The target was a DUF6970 domain-containing protein from Flavobacteriaceae.

Target sequence: MKTFLMFFSVIFLTSCPANTAFIESDCNVEVPIEDLAWLKEIKTSFEQSTSVSKKKIIQYDYKNETVFLINSCDDCSDNLVTVYNCDKEVICEFGGIAGLNTCSDFEKEAINEKILWEN

Starting nanobody, numbered sequentially along the chain: AVQLQASGGGFVQPGGSLRLSCAASGFTVSSRSMGWFRQAPGKEREFVSYIIAGSDNTYYEDSVKGRFTISRDNSKNTVYLQMNSLRAEDTATYYCAANTDDVTSPINTFYWGQGTQVTVSS

Predicted structure:
């Protein structure tokens, strides 16, 4: 385990407010879709896409961490959906024509849905 | 270019074992989520087993849990499917797949290898 580029941080030696927690809540940033560089890059790519596909970026809490669901074609039968944690590590993969599902409990256990971006 | 070469299929009696191999080129097998899928004649291709990039977490379709094991050998750049206690219903063409990881394209999907036939019959 070594999350501490985010965890870590010189943070406690700067004059941080009392409510600064470790990275688990909203990845310890104010606006994840703008403040996480990798996630902003995905949003920018979706905004610049010429495809008419229905795209979504959705935040959830899942198994005590913040996760992000990336769906590049919500209306496609063979599209794979990927769920990442704050460090862009893959947590779940779903879909495709063959019905992959690596997180059978996601629909039941993912909570606090926030749609961060959709077209 | 990404290429996946599946091998190791064959004829086996019920209760027997086979090991499928998927040799990859154009990427390192640890860098992409990869899996095995199968298709019997007249049926849709279905998920069998999957291994997640980086973490080595593994997943199995319910009917193969406890009998099949997916694994990675980074030194040979190869993913395996060990199939034990084979049954007639495991008869299918087996395909190796790698996630394209192109989450921003209009469709994120798999690269597919050529299939290898597994036939389980007495």

Every structure and effect on binding here was computed rather than measured, with outcomes reflecting how a predictive model judged the interface.

## Round 1

We begin with two nanobody replacements, Ile52Leu in CDR2 and Asn99Arg in CDR3. The design ranked better than the start, and both were carried forward. Asn99 had hydrogen-bonded to the target's Glu93. The longer, positive arginine formed a salt bridge there, hydrogen-bonded to target Thr82 and rested against target Leu80. Leu52 only grazed target Val90, where isoleucine had packed, so arginine seemed the likelier contributor, though it was not tested alone.

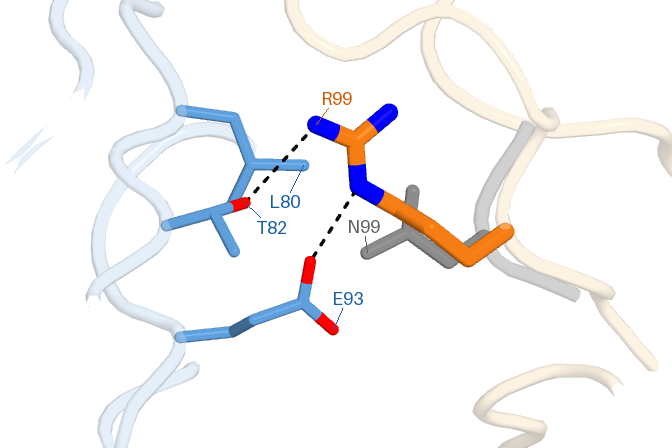
Asn99Arg, with the old side chain gray, the new one orange, and target Leu80, Thr82 and Glu93 blue. Each close-up shows one of several predicted models, with close polar atoms joined by dashes; the text follows the consensus of the predictions, so the two can differ.

## Round 2

With Tyr59Leu in CDR2 and Pro106Asp in CDR3, computed binding fell far below the best design so far. Leu59 still met target Thr102. Asp106 traded proline's packing against target Ser72 and Cys73 for contact with Ser51 and a salt bridge to Lys55. Meanwhile, the binder's framework Phe47 lost its backbone hydrogen bond to target Ala98. A new charge pair, then, was no guarantee of progress.

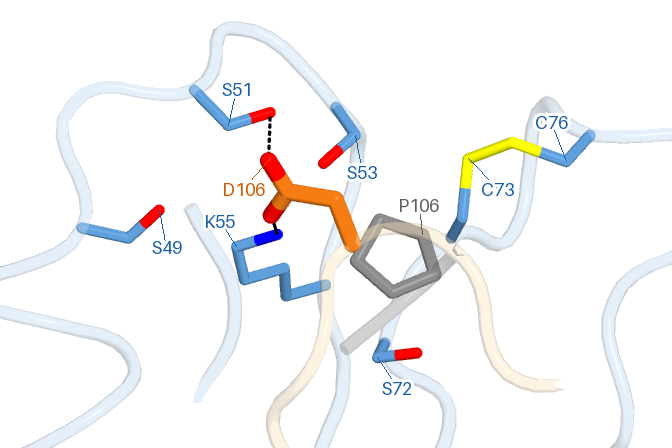
Pro106Asp near target Ser51, Lys55, Ser72 and Cys73.

## Round 3

Thr104Asp and Phe110Tyr, both in CDR3, underperformed in silico. Thr104 had nestled against the target's helical Ile42, Ser45 and Phe46, hydrogen-bonding to the serine. Aspartate found no lasting partner and the binder shifted, while Tyr110 kept the contact with target Leu80. A charge may have suited that largely greasy helical patch poorly.

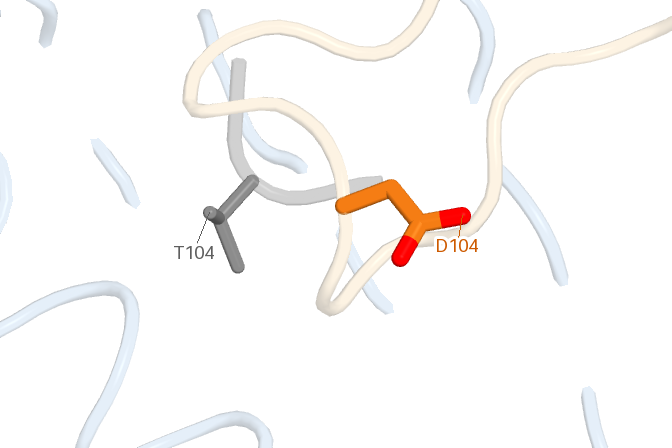
Thr104Asp, with the old binder laid onto the new pose and no target residue close enough to draw.

## Round 4

Next came Val103Tyr and Phe110Gln in CDR3, which ranked far worse. Valine had sat against target Thr82 and Tyr84, and phenylalanine against target Leu80. The model could no longer place the binder reliably, so crowding at 103 and lost hydrophobic contact at 110 remained guesses.

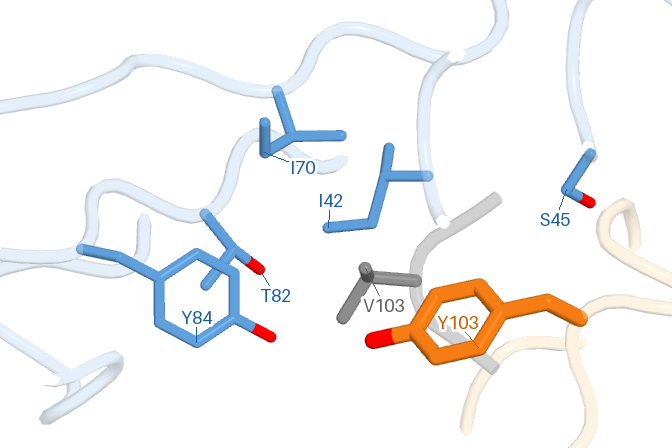
Val103Tyr laid onto the earlier pose, near target Ile70, Thr82 and Tyr84.

## Round 5

Computed binding dropped sharply with Arg99Lys, Ser105Gly and Phe110Tyr in CDR3. Lysine preserved the packing and the hydrogen bond to target Thr82, but not the salt bridge to Glu93. Gly105 made a backbone hydrogen bond to target Ser72, and Tyr110 stayed on target Leu80, while framework contacts with target Ile97, Ala98 and Gly99 were lost. Perhaps arginine's broad, branched tip mattered beyond its charge.

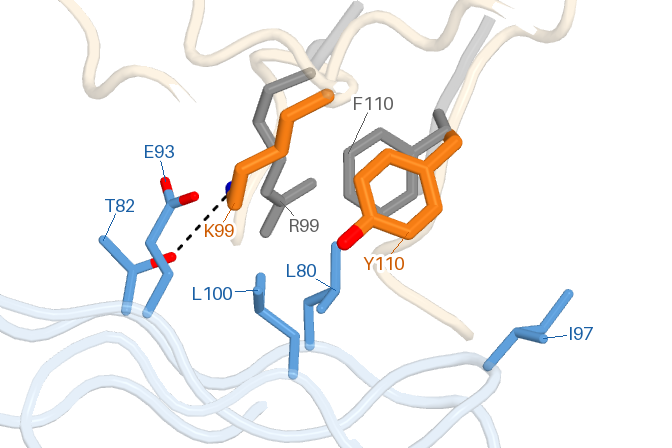
Arg99Lys and Phe110Tyr near target Leu80, Thr82 and Glu93.

## Round 6

Ser33Asp in CDR1, combined with Leu52Ile and Arg99His, underperformed badly in silico, leaving no dependable arrangement of the complex. Leu52 had made only glancing contact, but Ser33 and Arg99 had both bonded to target Glu93. Adding a negative charge near that glutamate while swapping arginine for a mostly neutral histidine plausibly turned attraction into repulsion.

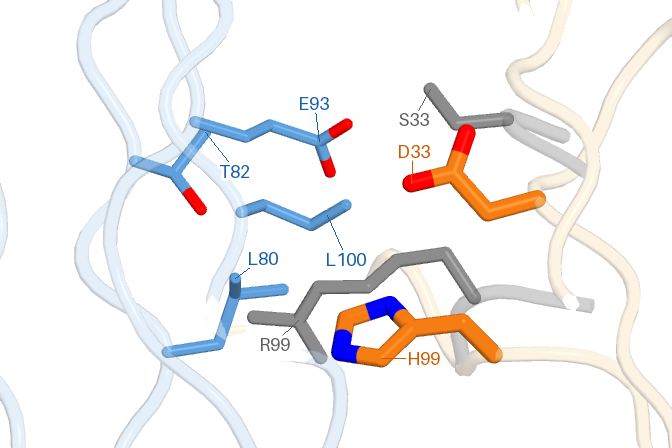
Arg99His and Ser33Asp with target Leu80, Thr82, Glu93 and Leu100.

## Round 7

The pairing of Tyr50Ala in CDR2 with Val103Phe ranked far worse, and its placement was uncertain. Tyr50 had hydrogen-bonded to target Glu93 and lain against Leu100 and Thr102. Alanine offered neither hydroxyl nor ring, and phenylalanine may have been too bulky for valine's place.

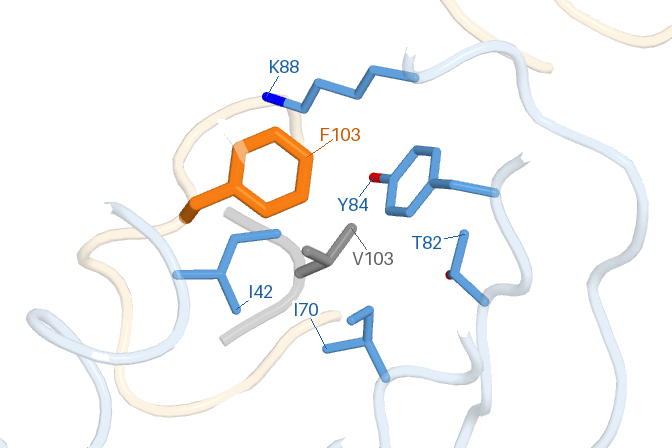
Val103Phe laid onto the earlier pose, near target Ile70, Thr82 and Tyr84.

## Round 8

Tyr50Asn, Thr104Trp and Ser105Tyr sent computed binding steeply down. No convincing complex emerged. Possibly asparagine was too short to do tyrosine's job at target Glu93, or the new rings crowded the target's helix and Ser72, where small side chains had sat.

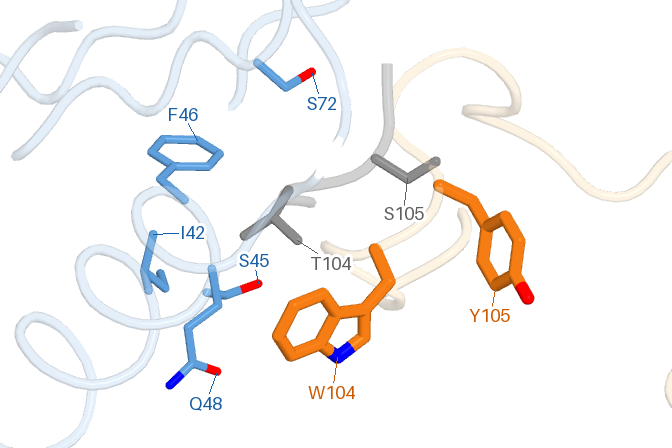
Thr104Trp and Ser105Tyr laid onto the earlier pose, near target Ile42, Ser45, Phe46 and Ser72.

## Round 9

A variant carrying Arg99Ser, Thr104Ile and Phe110Arg ranked far worse and could not be positioned with confidence. It had given up the positive partner of target Glu93, the hydroxyl beside target Ser45 and the ring against target Leu80. Any of those losses could have mattered.

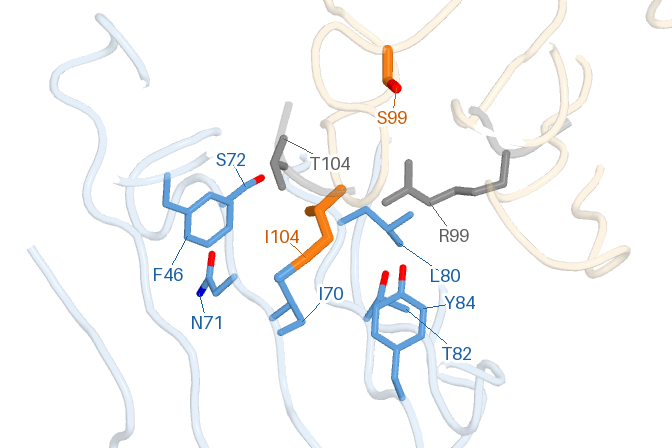
Thr104Ile and Arg99Ser with target Phe46, Ile70, Leu80 and Thr82.

## Round 10

Ser33Ile and Tyr59Thr heavily underperformed the best design so far in silico, and the binding geometry was left unresolved. Isoleucine could not supply serine's hydrogen bond to target Glu93, and threonine may have lacked tyrosine's reach toward target Thr102.

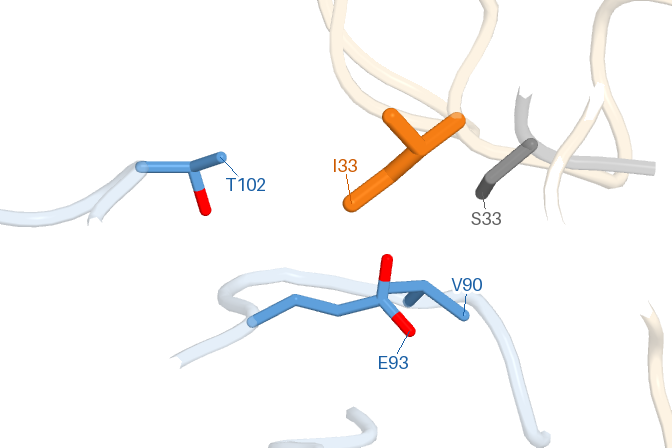
Ser33Ile near target Val90, Glu93 and Thr102.

## Round 11

For Tyr50Leu, Tyr59Leu and Pro106Phe, computed binding went far down, with no trustworthy pose to inspect. Both tyrosines had lain against target Thr102, and Tyr50 had also bonded to target Glu93. Leucines perhaps could not stand in for them, while phenylalanine put bulk where compact proline had met target Ser72 and Cys73.

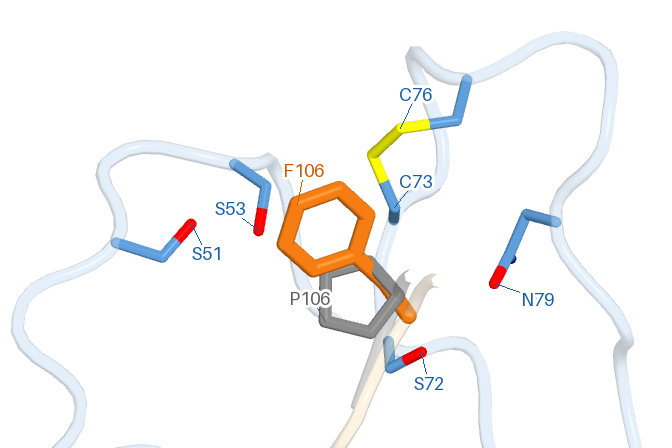
Pro106Phe near target Ser51, Ser72, Cys73 and Cys76.

## Round 12

Leu52Val together with Thr104Ile ranked far worse. Val52 had no persistent contact, and Ile104 merely brushed target Ile42 and Ser45. The binder moved, and its Ser33 lost the hydrogen bond to target Glu93. Taken with round 3, this suggested that the helix favored threonine's small, partly polar shape, though position 104 never changed alone.

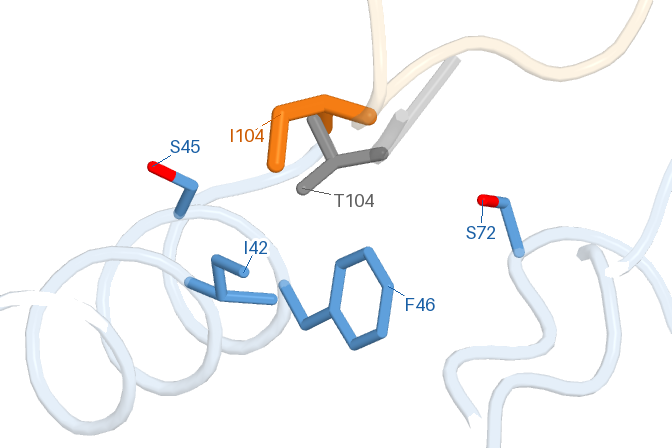
Thr104Ile near target Ile42, Ser45 and Phe46.

## Round 13

Leu52Ile, Arg99Phe and Pro106Leu underperformed by a wide margin in silico, and the model settled on no reliable complex. Phenylalanine could not reproduce arginine's polar bonds to target Thr82 and Glu93. That was a plausible cause, but inseparable from the reshaped side chain at 52 and the loss of rigid proline.

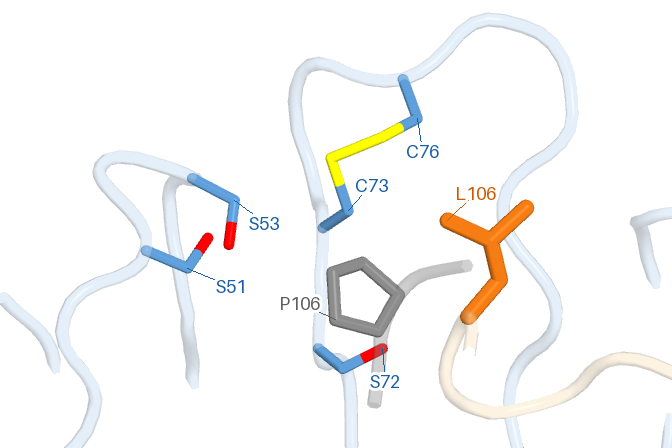
Pro106Leu laid onto the earlier pose, near target Ser72, Cys73 and Cys76.

## Round 14

After Arg99Leu, Ser105Lys and Pro106Val, computed binding plunged. The new contacts were too uncertain to read. Leucine removed the charge facing target Glu93, and the other replacements may have disturbed the loop beside target Ser72.

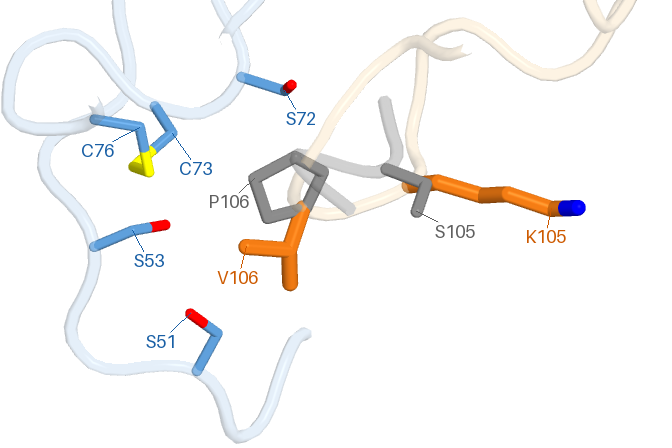
Pro106Val and Ser105Lys near target Ser51, Ser72 and Cys73.

## Round 15

Ser105Asp and Pro106Asn outperformed the round 1 design in silico, and the variant became the best design so far. Asp105, like serine, only skimmed target Ser72. Asn106 retained the packing against target Ser72 and Cys73, and its amide added a hydrogen bond to the Ser72 backbone. Binder Phe110 also reached target Ile97. Either new contact might have helped.

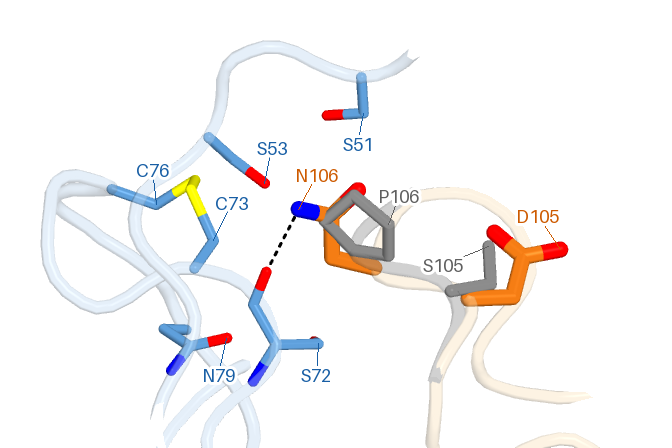
Pro106Asn and Ser105Asp near target Ser72, Cys73 and Asn79.

## Round 16

Thr100Asn, Asn106Pro and Thr109Asn, all in CDR3, ranked better than the round 15 design and were kept. Position 100 had no stable target contact before or after. Restoring proline gave up the hydrogen bond to target Ser72, so that bond was evidently dispensable here. Asn109 stayed against target Leu80 and added a hydrogen bond to the backbone of target Asp78, a possible source of the gain.

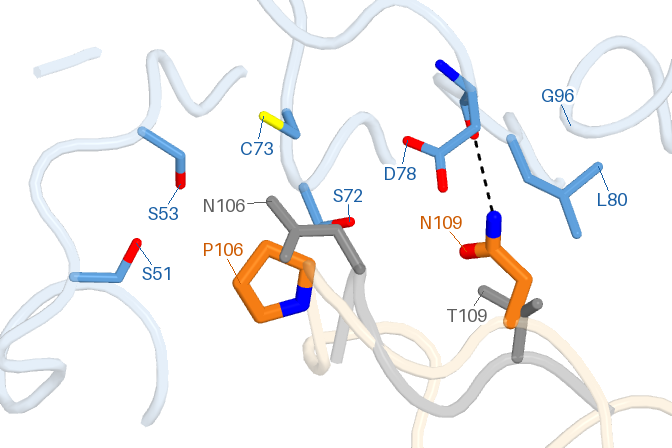
Asn106Pro and Thr109Asn near target Ser72, Asp78 and Leu80.

## What the predictions favored

Round 16 gave the overall best design, which ranked far better than the start. It carried Ile52Leu, Asn99Arg, Thr100Asn, Ser105Asp and Thr109Asn.

Final sequence: AVQLQASGGGFVQPGGSLRLSCAASGFTVSSRSMGWFRQAPGKEREFVSYILAGSDNTYYEDSVKGRFTISRDNSKNTVYLQMNSLRAEDTATYYCAARNDDVTDPINNFYWGQGTQVTVSS

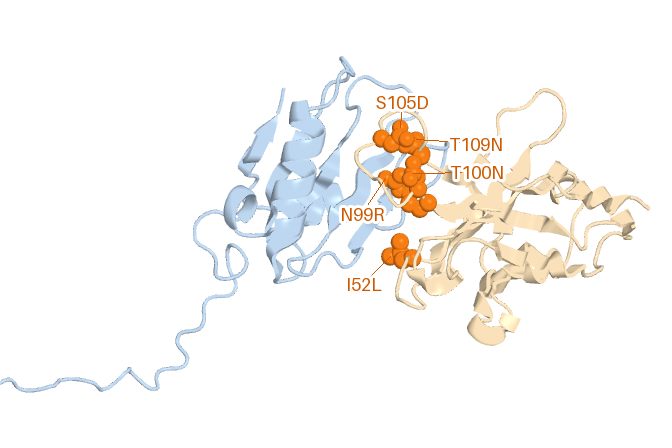
The final complex, with the target pale blue, the binder pale orange and side chains differing from the start as orange spheres.

So what did this target want? The predictions favored surrounding its Glu93 with hydroxyls from binder Ser33 and Tyr50 and the positive charge of Arg99. They favored small side chains at binder 103 and 104, with valine against target Ile70 and Tyr84 and threonine against the helix. Proline or asparagine at binder 106 fitted beside target Ser72, and the amide of binder Asn109 reached the target backbone. Nonpolar and aromatic binder residues completed the surface: Phe110 on target Leu80, Leu52 and Tyr59 on target Thr102, and framework Phe37, Phe47 and Trp112 along the target loop from Ile97 to Leu100.

The predictions disfavored designs that replaced binder Arg99, even with lysine, removed the hydroxyl at 33 or the tyrosines at 50 and 59, put a ring at 103, or brought charge or bulk to 104. Because replacements always came in groups, each of those preferences remained an inference.